# Remodelling a Nanobody Interface on the RelE Toxin

The target is the bacterial addiction module toxin RelE, and the binder is a nanobody, numbered sequentially along the chain shown.

Target sequence: MPSLEKLLAKFSKEERETIKPLIELIVSLNWNSLDIKKLKGHQILFRVRKGNIRIIFSKEKKDIFILAIDRRNESTYKL

Starting nanobody sequence: QVQLVESGGGLVQPGRSLRLSCAASGYTLSNAYMAWYRQAPGKQRELVASITRSGNTDYADSVKGRFTISRDNGKNTVYLQMNSLKPEDTAVYYCNVFQGLYWGQGTQVTVSS

Every structure and every effect described here is computed, not measured: each effect comes from comparing how a structure prediction model rates the interface before and after a change.

## 1. S54N, F98L and L101I

Incorporating S54N, F98L and L101I is predicted to reduce affinity by a large margin. In the starting nanobody, Ser54 in CDR2 hydrogen-bonds to the target's Asp63 through both its backbone and its side chain. In CDR3, Phe98 packs against the target's Val27, while Leu101 sits against Leu4, Lys20 and Ile23. The model cannot place the mutant's interface reliably, so the fate of these contacts is unknown. The larger Asn54 may crowd Asp63, but the three replacements arrive together and none can be singled out. The starting nanobody remains the current lead.

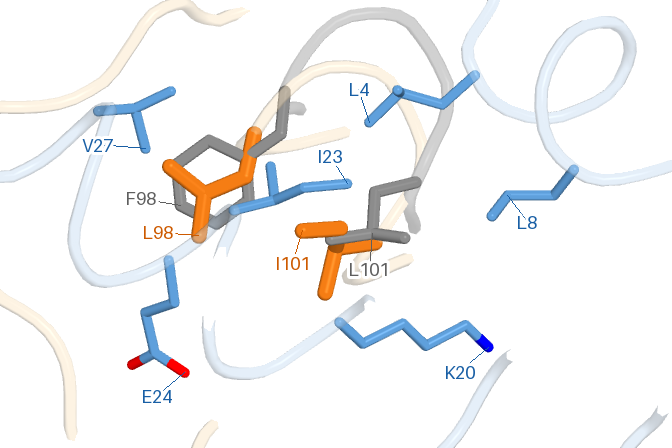
L101I and F98L, with the old side chains in gray, the new ones in orange and target residues including Leu4, Lys20, Ile23 and Val27 in blue. These views use one predicted model apiece and draw its polar contacts as dashes; the text goes by what most predictions agree on, which may be fewer bonds.

## 2. R53G, F98V and G100N

Swapping in R53G, F98V and G100N is predicted to leave the nanobody a weaker binder of the target. Arg53 in CDR2 does several jobs in the current lead: its side chain hydrogen-bonds to the backbone of the target's Val27 and packs on Leu29 and Lys62, while its own backbone hydrogen-bonds to Asp63. Glycine has no side chain to do the first two, which probably contributes to the loss. Val98 is also smaller than phenylalanine, and Asn100 adds bulk where glycine only grazes the target's Leu4 and Glu5. The mutant's pose is uncertain and the shares of blame cannot be separated. The lead stays as it is.

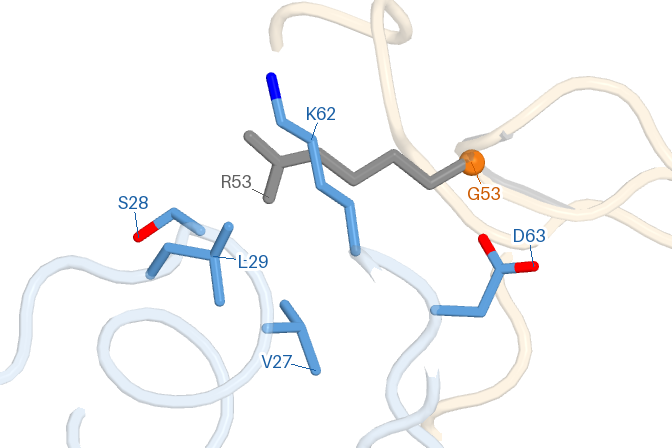
R53G, with the mutant laid onto the earlier design's pose, near the target's Val27, Ser28, Leu29, Lys62 and Asp63.

## 3. F98G

Note: F98G is expected to leave the complex with the target essentially unchanged. This single replacement removes the whole aromatic side chain at position 98 in CDR3, and with it the packing on the target's Val27. Gly98 keeps only a marginal contact with Leu4. Nearby, the nanobody's Gln99 gives up its packing on Leu4, while its Leu101 gains contact with Glu24. The small net effect suggests that the greasy contact made by Phe98 is worth little overall, or that the neighboring shift compensates for it. The mutant is not adopted, and the current lead keeps Phe98.

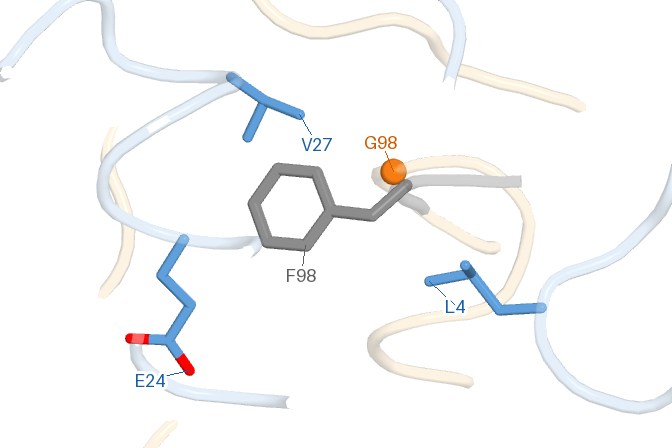
F98G, with the target's Leu4, Glu24 and Val27.

## 4. L29A, N31S and D58N

Incorporating L29A, N31S and D58N is predicted to boost affinity. Leu29 and Asn31 lie in CDR1 and Asp58 in CDR2. Before the change, only Asn31 comes near the target, with a glancing touch on Val27; afterward, none of the three positions holds a steady contact. The direct contacts therefore do not explain the gain, and the replacements were not separated. They do make two CDR1 side chains smaller and remove a negative charge from CDR2, but which of these matters is unknown. All three replacements are carried forward, and this mutant becomes the current lead.

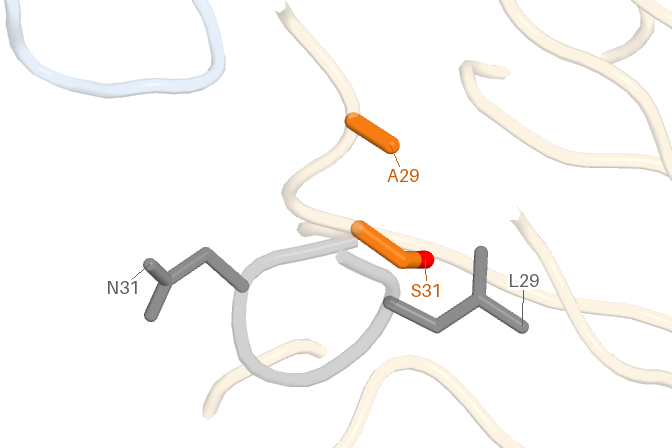
N31S and L29A, with no target residue close enough to be drawn.

## 5. T28A, Y33I and N56S

Swapping in T28A, Y33I and N56S is predicted to leave the nanobody a weaker binder of the target. Thr28 in CDR1 has no steady contact before or after its replacement. Tyr33, also in CDR1, packs on the target's Phe65, whereas Ile33 here only skims Phe65 and Met1. In CDR2, Asn56 lies at the edge of contact with Asp63, and the shorter Ser56 loses even that. The visible losses thus fall around Phe65 and Asp63, probably because the new side chains are smaller, but the combination does not show which replacement is costly. None is kept.

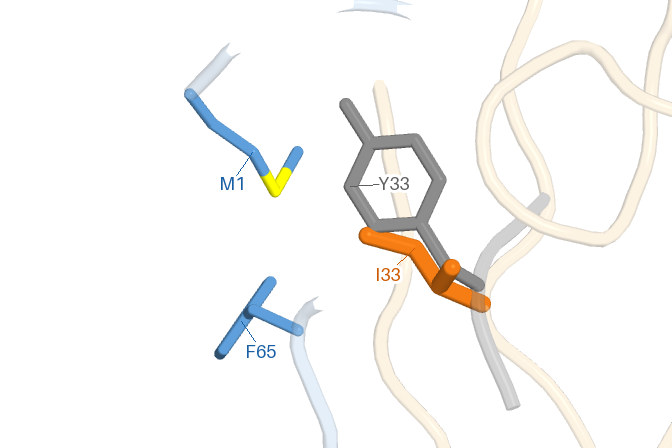
Y33I, with the target's Met1 and Phe65.

## 6. Y33F, R53L and L101F

Y33F, R53L and L101F together are expected to weaken the complex with the target severely. Phe33 keeps the aromatic ring that packs on the target's Phe65 and loses only the hydroxyl. Leu53 is a bigger departure: it cannot reproduce the hydrogen bond from the arginine side chain to the backbone of Val27. Phe101 puts a bulky ring where Leu101 nestles among Leu4, Lys20 and Ile23. Lost polarity at 53 and excess size at 101 are both plausible causes, but the new interface is not modelled reliably enough to choose between them. The current lead is retained.

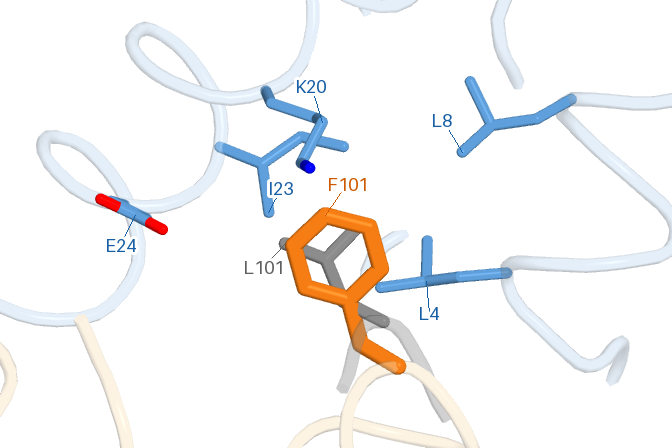
L101F, with target residues including Leu4, Lys20, Ile23 and Glu24.

## 7. Y33P, T52V and Y102F

Incorporating Y33P, T52V and Y102F is predicted to reduce affinity drastically. In the current lead, Tyr33 packs on the target's Phe65, Thr52 in CDR2 hydrogen-bonds to Asp63, and Tyr102 in CDR3 both hydrogen-bonds to and packs against Glu24. Valine and phenylalanine lack the hydroxyl groups of the residues they replace, so two polar links to acidic target residues are likely lost. Proline also removes the aromatic ring at position 33. The mutant has no trustworthy placement, and the three effects remain entangled. The lead does not change.

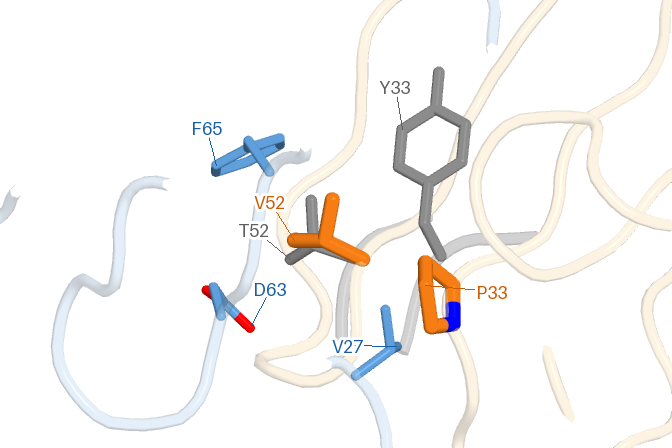
T52V and Y33P, with the target's Val27, Asp63 and Phe65.

## 8. Y27E, Y33I and F98G

Swapping in Y27E, Y33I and F98G is predicted to leave the nanobody a stronger binder of the target. Position 27 in CDR1 touches nothing on the target either way. Ile33 still packs on Phe65, so an aliphatic side chain can serve there. Gly98 gives up packing on Glu24 and Val27, and elsewhere Arg53 loses Leu29 while Gln99 loses Leu4 and Phe65. In exchange, the backbones of the nanobody's Ser30 and Ser31 both hydrogen-bond with the backbone of Val27, and Ser31 packs on Leu29. These new links probably outweigh the lost packing, though no single replacement can claim the credit. All three join the current lead.

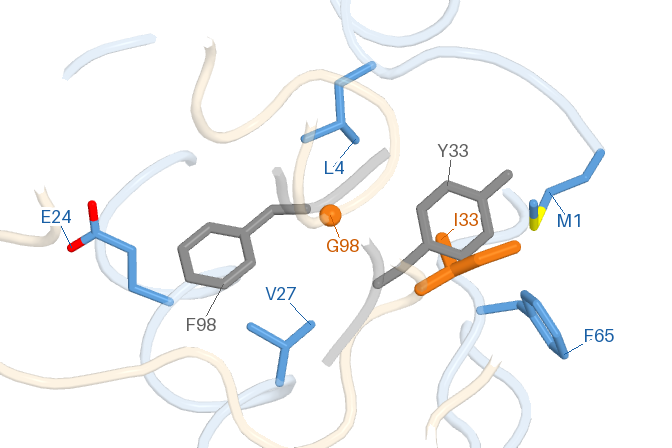
Y33I and F98G, with the target's Met1, Leu4, Glu24, Val27 and Phe65.

## 9. N56D

Note: N56D is expected to leave the complex with the target about as strong as before. Asn56 in CDR2 only grazes the target's Asp63. Aspartate is nearly the same size but negatively charged, which places two like charges near each other. Some repulsion would be expected, yet the predicted effect is negligible, perhaps because this position sits at the margin of the interface. The mutant offers no advantage, so Asn56 stays in the current lead.

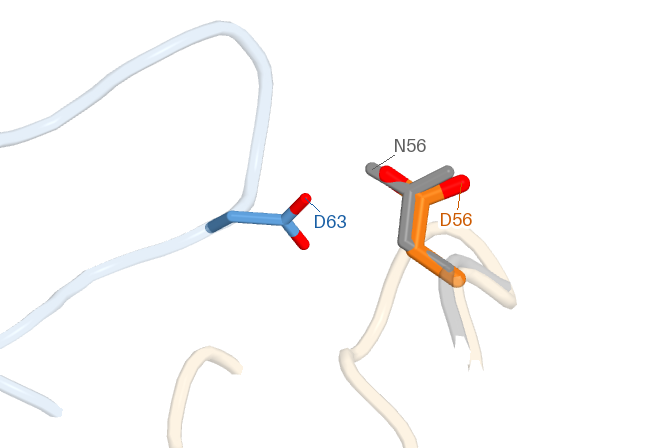
N56D, with the target's Asp63.

## 10. A29Y, T52H and Q99M

Incorporating A29Y, T52H and Q99M is predicted to reduce affinity greatly. In the current lead, Ala29 packs on the target's Val27, and Thr52 hydrogen-bonds to Asp63 while packing on Asp63 and Phe65. Gln99 in CDR3 is busier still: its side chain hydrogen-bonds to the backbones of Pro2 and Ile66, its backbone pairs with that of Leu4, and it packs on Met1 and Ile66. Methionine lacks the amide group needed for those side-chain hydrogen bonds, a likely part of the cost. Tyr29 and His52 are also much larger than their predecessors. With no dependable pose, the damage cannot be divided among them, and the lead stands.

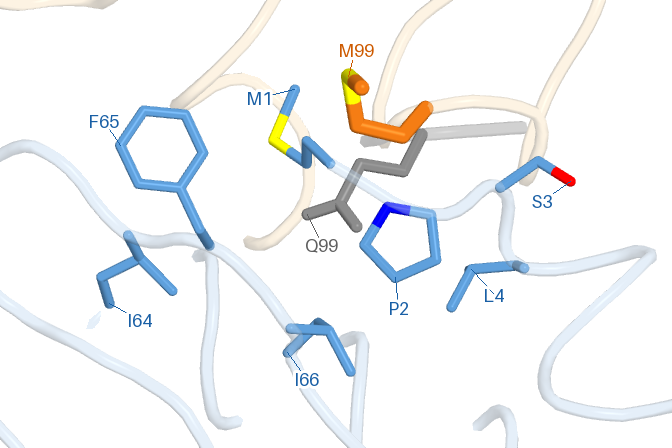
Q99M, with the mutant laid onto the earlier design's pose, near target residues including Met1, Pro2, Leu4, Phe65 and Ile66.

## 11. S31Y, R53D and L101F

Swapping in S31Y, R53D and L101F is predicted to leave the nanobody a far weaker binder of the target. Ser31 is now a hub: its backbone hydrogen-bonds with the backbones of Val27 and Ile64, its side chain hydrogen-bonds to the backbone of Lys62, and it packs on Leu29 and Ile64. Tyrosine is much bulkier and may not fit this close arrangement. Arg53 packs on Lys62 despite their like charges, and its backbone hydrogen-bonds to Asp63; an aspartate there brings a negative charge near that acidic residue. Leu101 touches Leu4, Ile23 and Glu24. The mutant's interface is poorly defined, so the causes stay mixed. Nothing is carried forward.

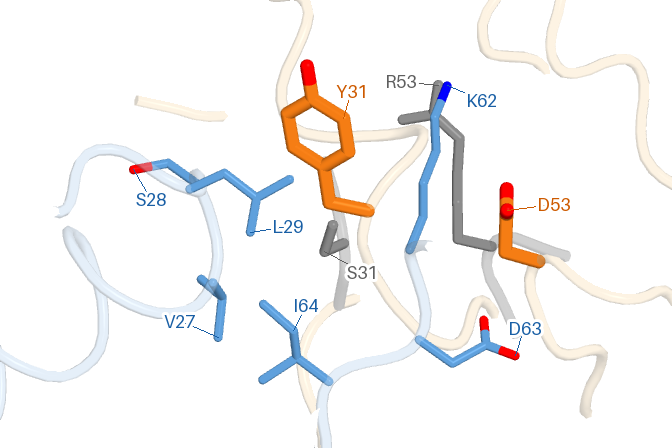
S31Y and R53D, with the target's Val27, Ser28, Leu29, Lys62, Asp63 and Ile64.

## 12. I33L, G100N and Y102G

I33L, G100N and Y102G together are expected to weaken the complex with the target markedly. Ile33 packs on Phe65, and leucine is equally greasy and similar in size, so its part in the loss is hard to judge. Asn100 adds a side chain beside Leu4, where Gly100 makes only slight contact. The clearest chemical loss is at 102: glycine has neither the ring nor the hydroxyl with which Tyr102 packs on and hydrogen-bonds to Glu24. That is a reasonable inference rather than an isolated effect, since the new pose is unreliable. The current lead is unaltered.

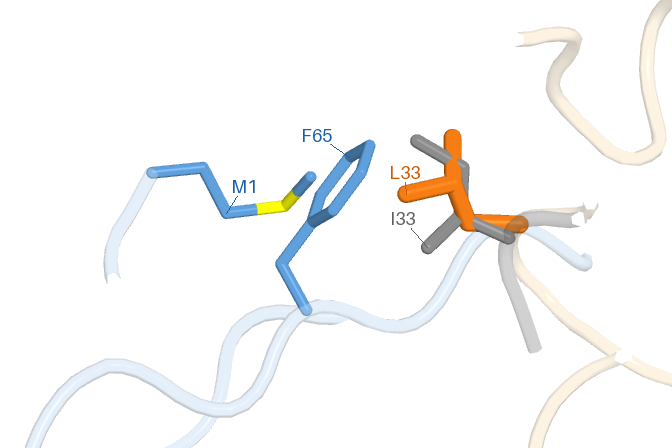
I33L, with the mutant laid onto the earlier design's pose, near the target's Met1 and Phe65.

## 13. S30L, S31N and L101I

Incorporating S30L, S31N and L101I is predicted to reduce affinity by a wide margin. This time the interface can be examined. Ser30 loses its backbone pairing with Val27 when it becomes leucine, and Leu30 finds no steady contact in its place. Asn31 hydrogen-bonds through its side chain to the backbone of Val27 and packs on Leu29, but the links to Ile64 and Lys62 disappear. Ile101 keeps its predecessor's contacts and adds Lys20. The losses therefore cluster in CDR1, where larger side chains probably disturb the close backbone pairing. The current lead keeps both serines and Leu101.

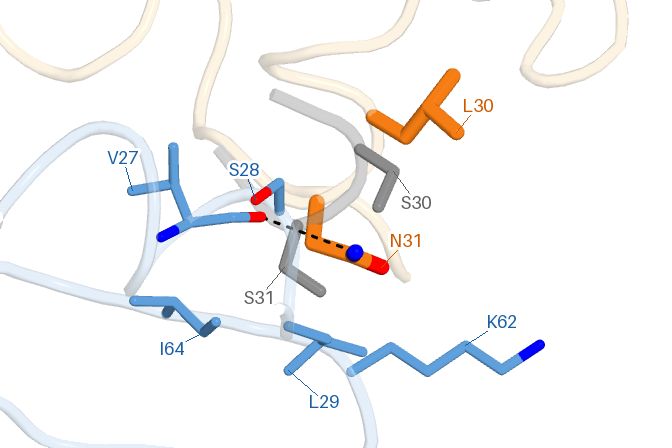
S31N and S30L, with the target's Val27, Ser28, Leu29, Lys62 and Ile64.

## 14. A29T, S31N and L101M

Swapping in A29T, S31N and L101M is predicted to leave the nanobody a weaker binder of the target. Thr29 drops the packing of Ala29 on Val27. Asn31 gains a side-chain hydrogen bond to the backbone of Val27 but gives up the backbone links to Val27 and Ile64 and the one to Lys62. Met101 stays on Leu4 and Ile23 but leaves Glu24. Around them, Ser30 loses its pairing with Val27, Ala32 its packing on Val27, and Tyr102 its packing on Glu24. New contacts from Thr28 to Glu24 and from Gln99 to Phe65 do not appear to compensate. The added bulk in CDR1 is a plausible cause, though not an isolated one. The lead holds.

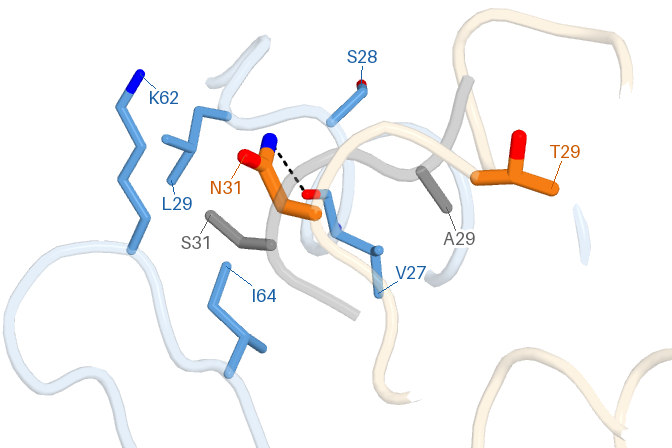
S31N and A29T, with the target's Val27, Ser28, Leu29, Lys62 and Ile64.

## 15. I33P, R53L and L101N

I33P, R53L and L101N together are expected to weaken the complex with the target heavily. Ile33 packs on Phe65, Arg53 packs on Lys62 and hydrogen-bonds to Asp63 through its backbone, and Leu101 lies against Leu4, Ile23 and Glu24. Asparagine is polar and poorly suited to the greasy surface of Leu4 and Ile23, which may explain part of the loss. Because the mutant's pose is not credible in detail, the roles of Pro33 and Leu53 remain open. The current lead continues unchanged.

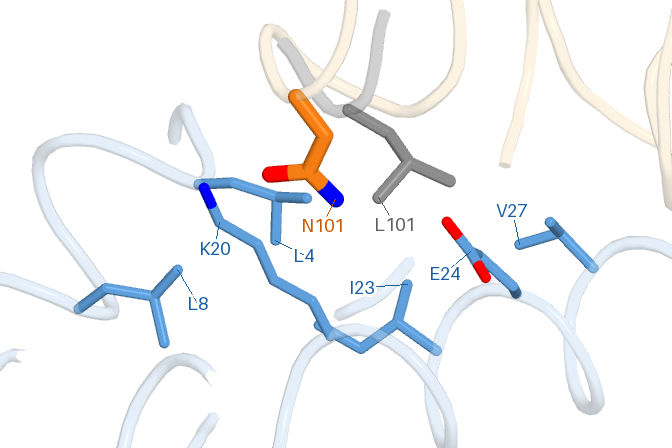
L101N, with the mutant laid onto the earlier design's pose, near target residues including Leu4, Lys20, Ile23, Glu24 and Val27.

## 16. T28A

Incorporating T28A is predicted to boost affinity. The nanobody's residue 28, in CDR1, only brushes the target's Ser28 both before and after the change. The difference appears next door, where the backbone of Ala29 gains a hydrogen bond to Ser28. Alanine is smaller than threonine, which may let this stretch of CDR1 settle more favorably. As the only replacement in this mutant, T28A accounts for the whole predicted gain, and it is carried into the current lead.

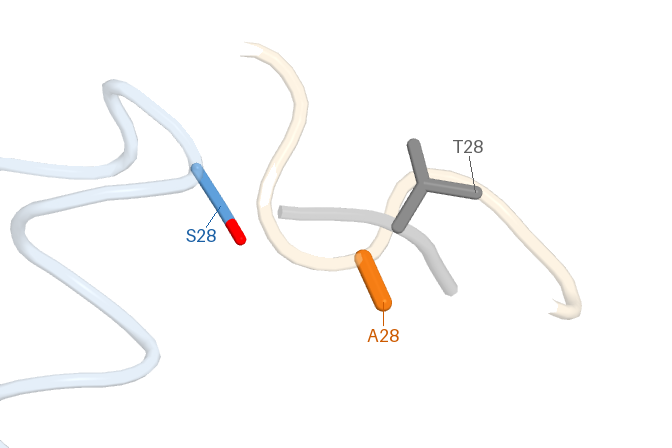
T28A, with the target's Ser28.

## 17. E27Y, A29L and S31N

Swapping in E27Y, A29L and S31N is predicted to leave the nanobody a much weaker binder of the target. Tyr27 gains packing on Glu24, but Leu29 loses the backbone hydrogen bond to Ser28. Asn31 packs on Ser28 and keeps none of the links Ser31 makes to Val27, Leu29, Lys62 and Ile64. Ser30 also loses its pairing with Val27, Ala32 its packing there, and Ile33 its packing on Phe65. Arg53 recovers a side-chain hydrogen bond to the backbone of Val27 and packing on Leu29, while Thr52 packs on Asp63. These gains seem too few to offset the disrupted CDR1, whose larger side chains are a likely but shared cause. The lead is kept.

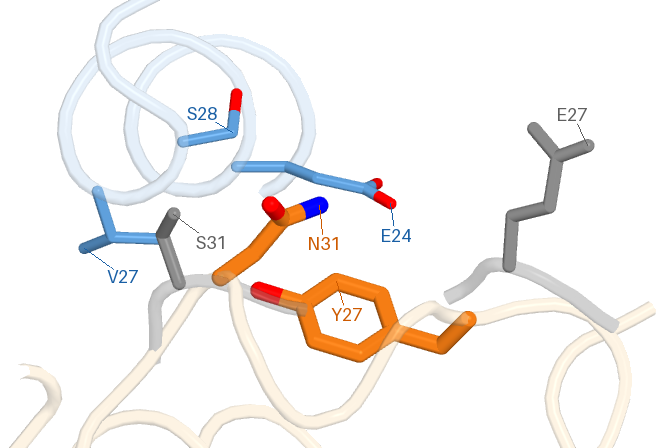
S31N and E27Y, with the old nanobody laid onto the new pose, near the target's Glu24, Val27 and Ser28.

## 18. S30Y

Note: S30Y is expected to weaken the complex with the target greatly. Ser30 in CDR1 contributes through its backbone, which pairs with that of Val27. Tyr30 instead packs its large side chain on Ser28, and that pairing is lost. So are the backbone hydrogen bond from Ala29 to Ser28, the backbone pairing of Ser31 with Val27 and the side-chain hydrogen bond from Ser31 to the backbone of Lys62. Gln99 gains packing on Leu4, a small return. With only one replacement made, the predicted loss belongs to S30Y, most likely because tyrosine is too large here. Ser30 stays.

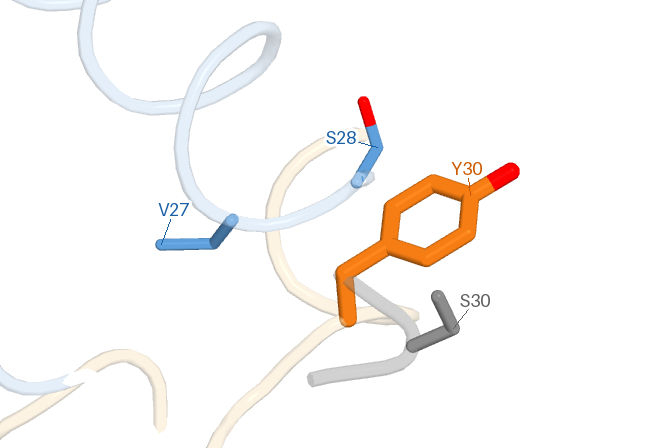
S30Y, with the target's Val27 and Ser28.

## The best design

The best design is the lead left by T28A. It carries Y27E, T28A, L29A, N31S, Y33I, D58N and F98G, and is predicted to bind far more strongly than the starting nanobody.

Final nanobody sequence: QVQLVESGGGLVQPGRSLRLSCAASGEAASSAIMAWYRQAPGKQRELVASITRSGNTNYADSVKGRFTISRDNGKNTVYLQMNSLKPEDTAVYYCNVGQGLYWGQGTQVTVSS

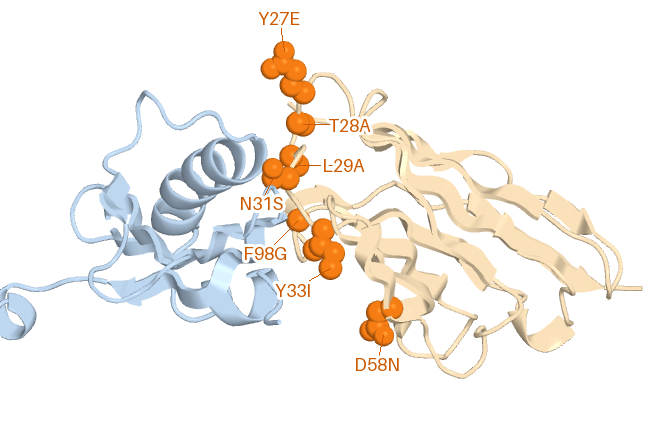
The whole final complex, with the target in pale blue, the nanobody in pale orange and the side chains that differ from the start as orange spheres.

## What this target wants from a binder

The predictions favor a CDR1 with small side chains that lets its backbone approach the target's Ser28, Val27 and Ile64. Serine at 30 has the firmest support, since S30Y alone is costly. Alanine at 28 is also supported by a single replacement. Alanine at 29 and serine at 31 fit the same pattern, but were tested only in combinations. Position 33 calls for a side chain that packs on Phe65; tyrosine and isoleucine both do so in successive leads, while the mutants with proline fare badly.

In CDR2, the predictions favor keeping Thr52 and Ser54, small hydroxyl-bearing residues that hydrogen-bond to Asp63. Arg53 also looks worth keeping, since mutants with glycine, leucine or aspartate there all do worse, though always alongside other changes. Its closeness to Lys62 means that charge attraction does not explain its value.

In CDR3, Gln99 suits the exposed backbone of Pro2 and Ile66, Leu101 suits the greasy patch of Leu4 and Ile23, and Tyr102 offers both a ring and a hydroxyl to Glu24. No replacement at these three positions appears in an improved mutant, but none was tested alone. Position 98 does not need its aromatic ring, and position 56 tolerates a change of charge, so both are freer places to explore.

What to avoid, on these predictions, is bulk at position 30 and probably at 29 and 31, the loss of hydrogen-bonding groups facing Asp63 and Glu24, and polar groups against Leu4 and Ile23. The benefit that came with L29A, N31S and D58N has no explanation in the contacts, a reminder that a contact list does not capture everything the model rewards.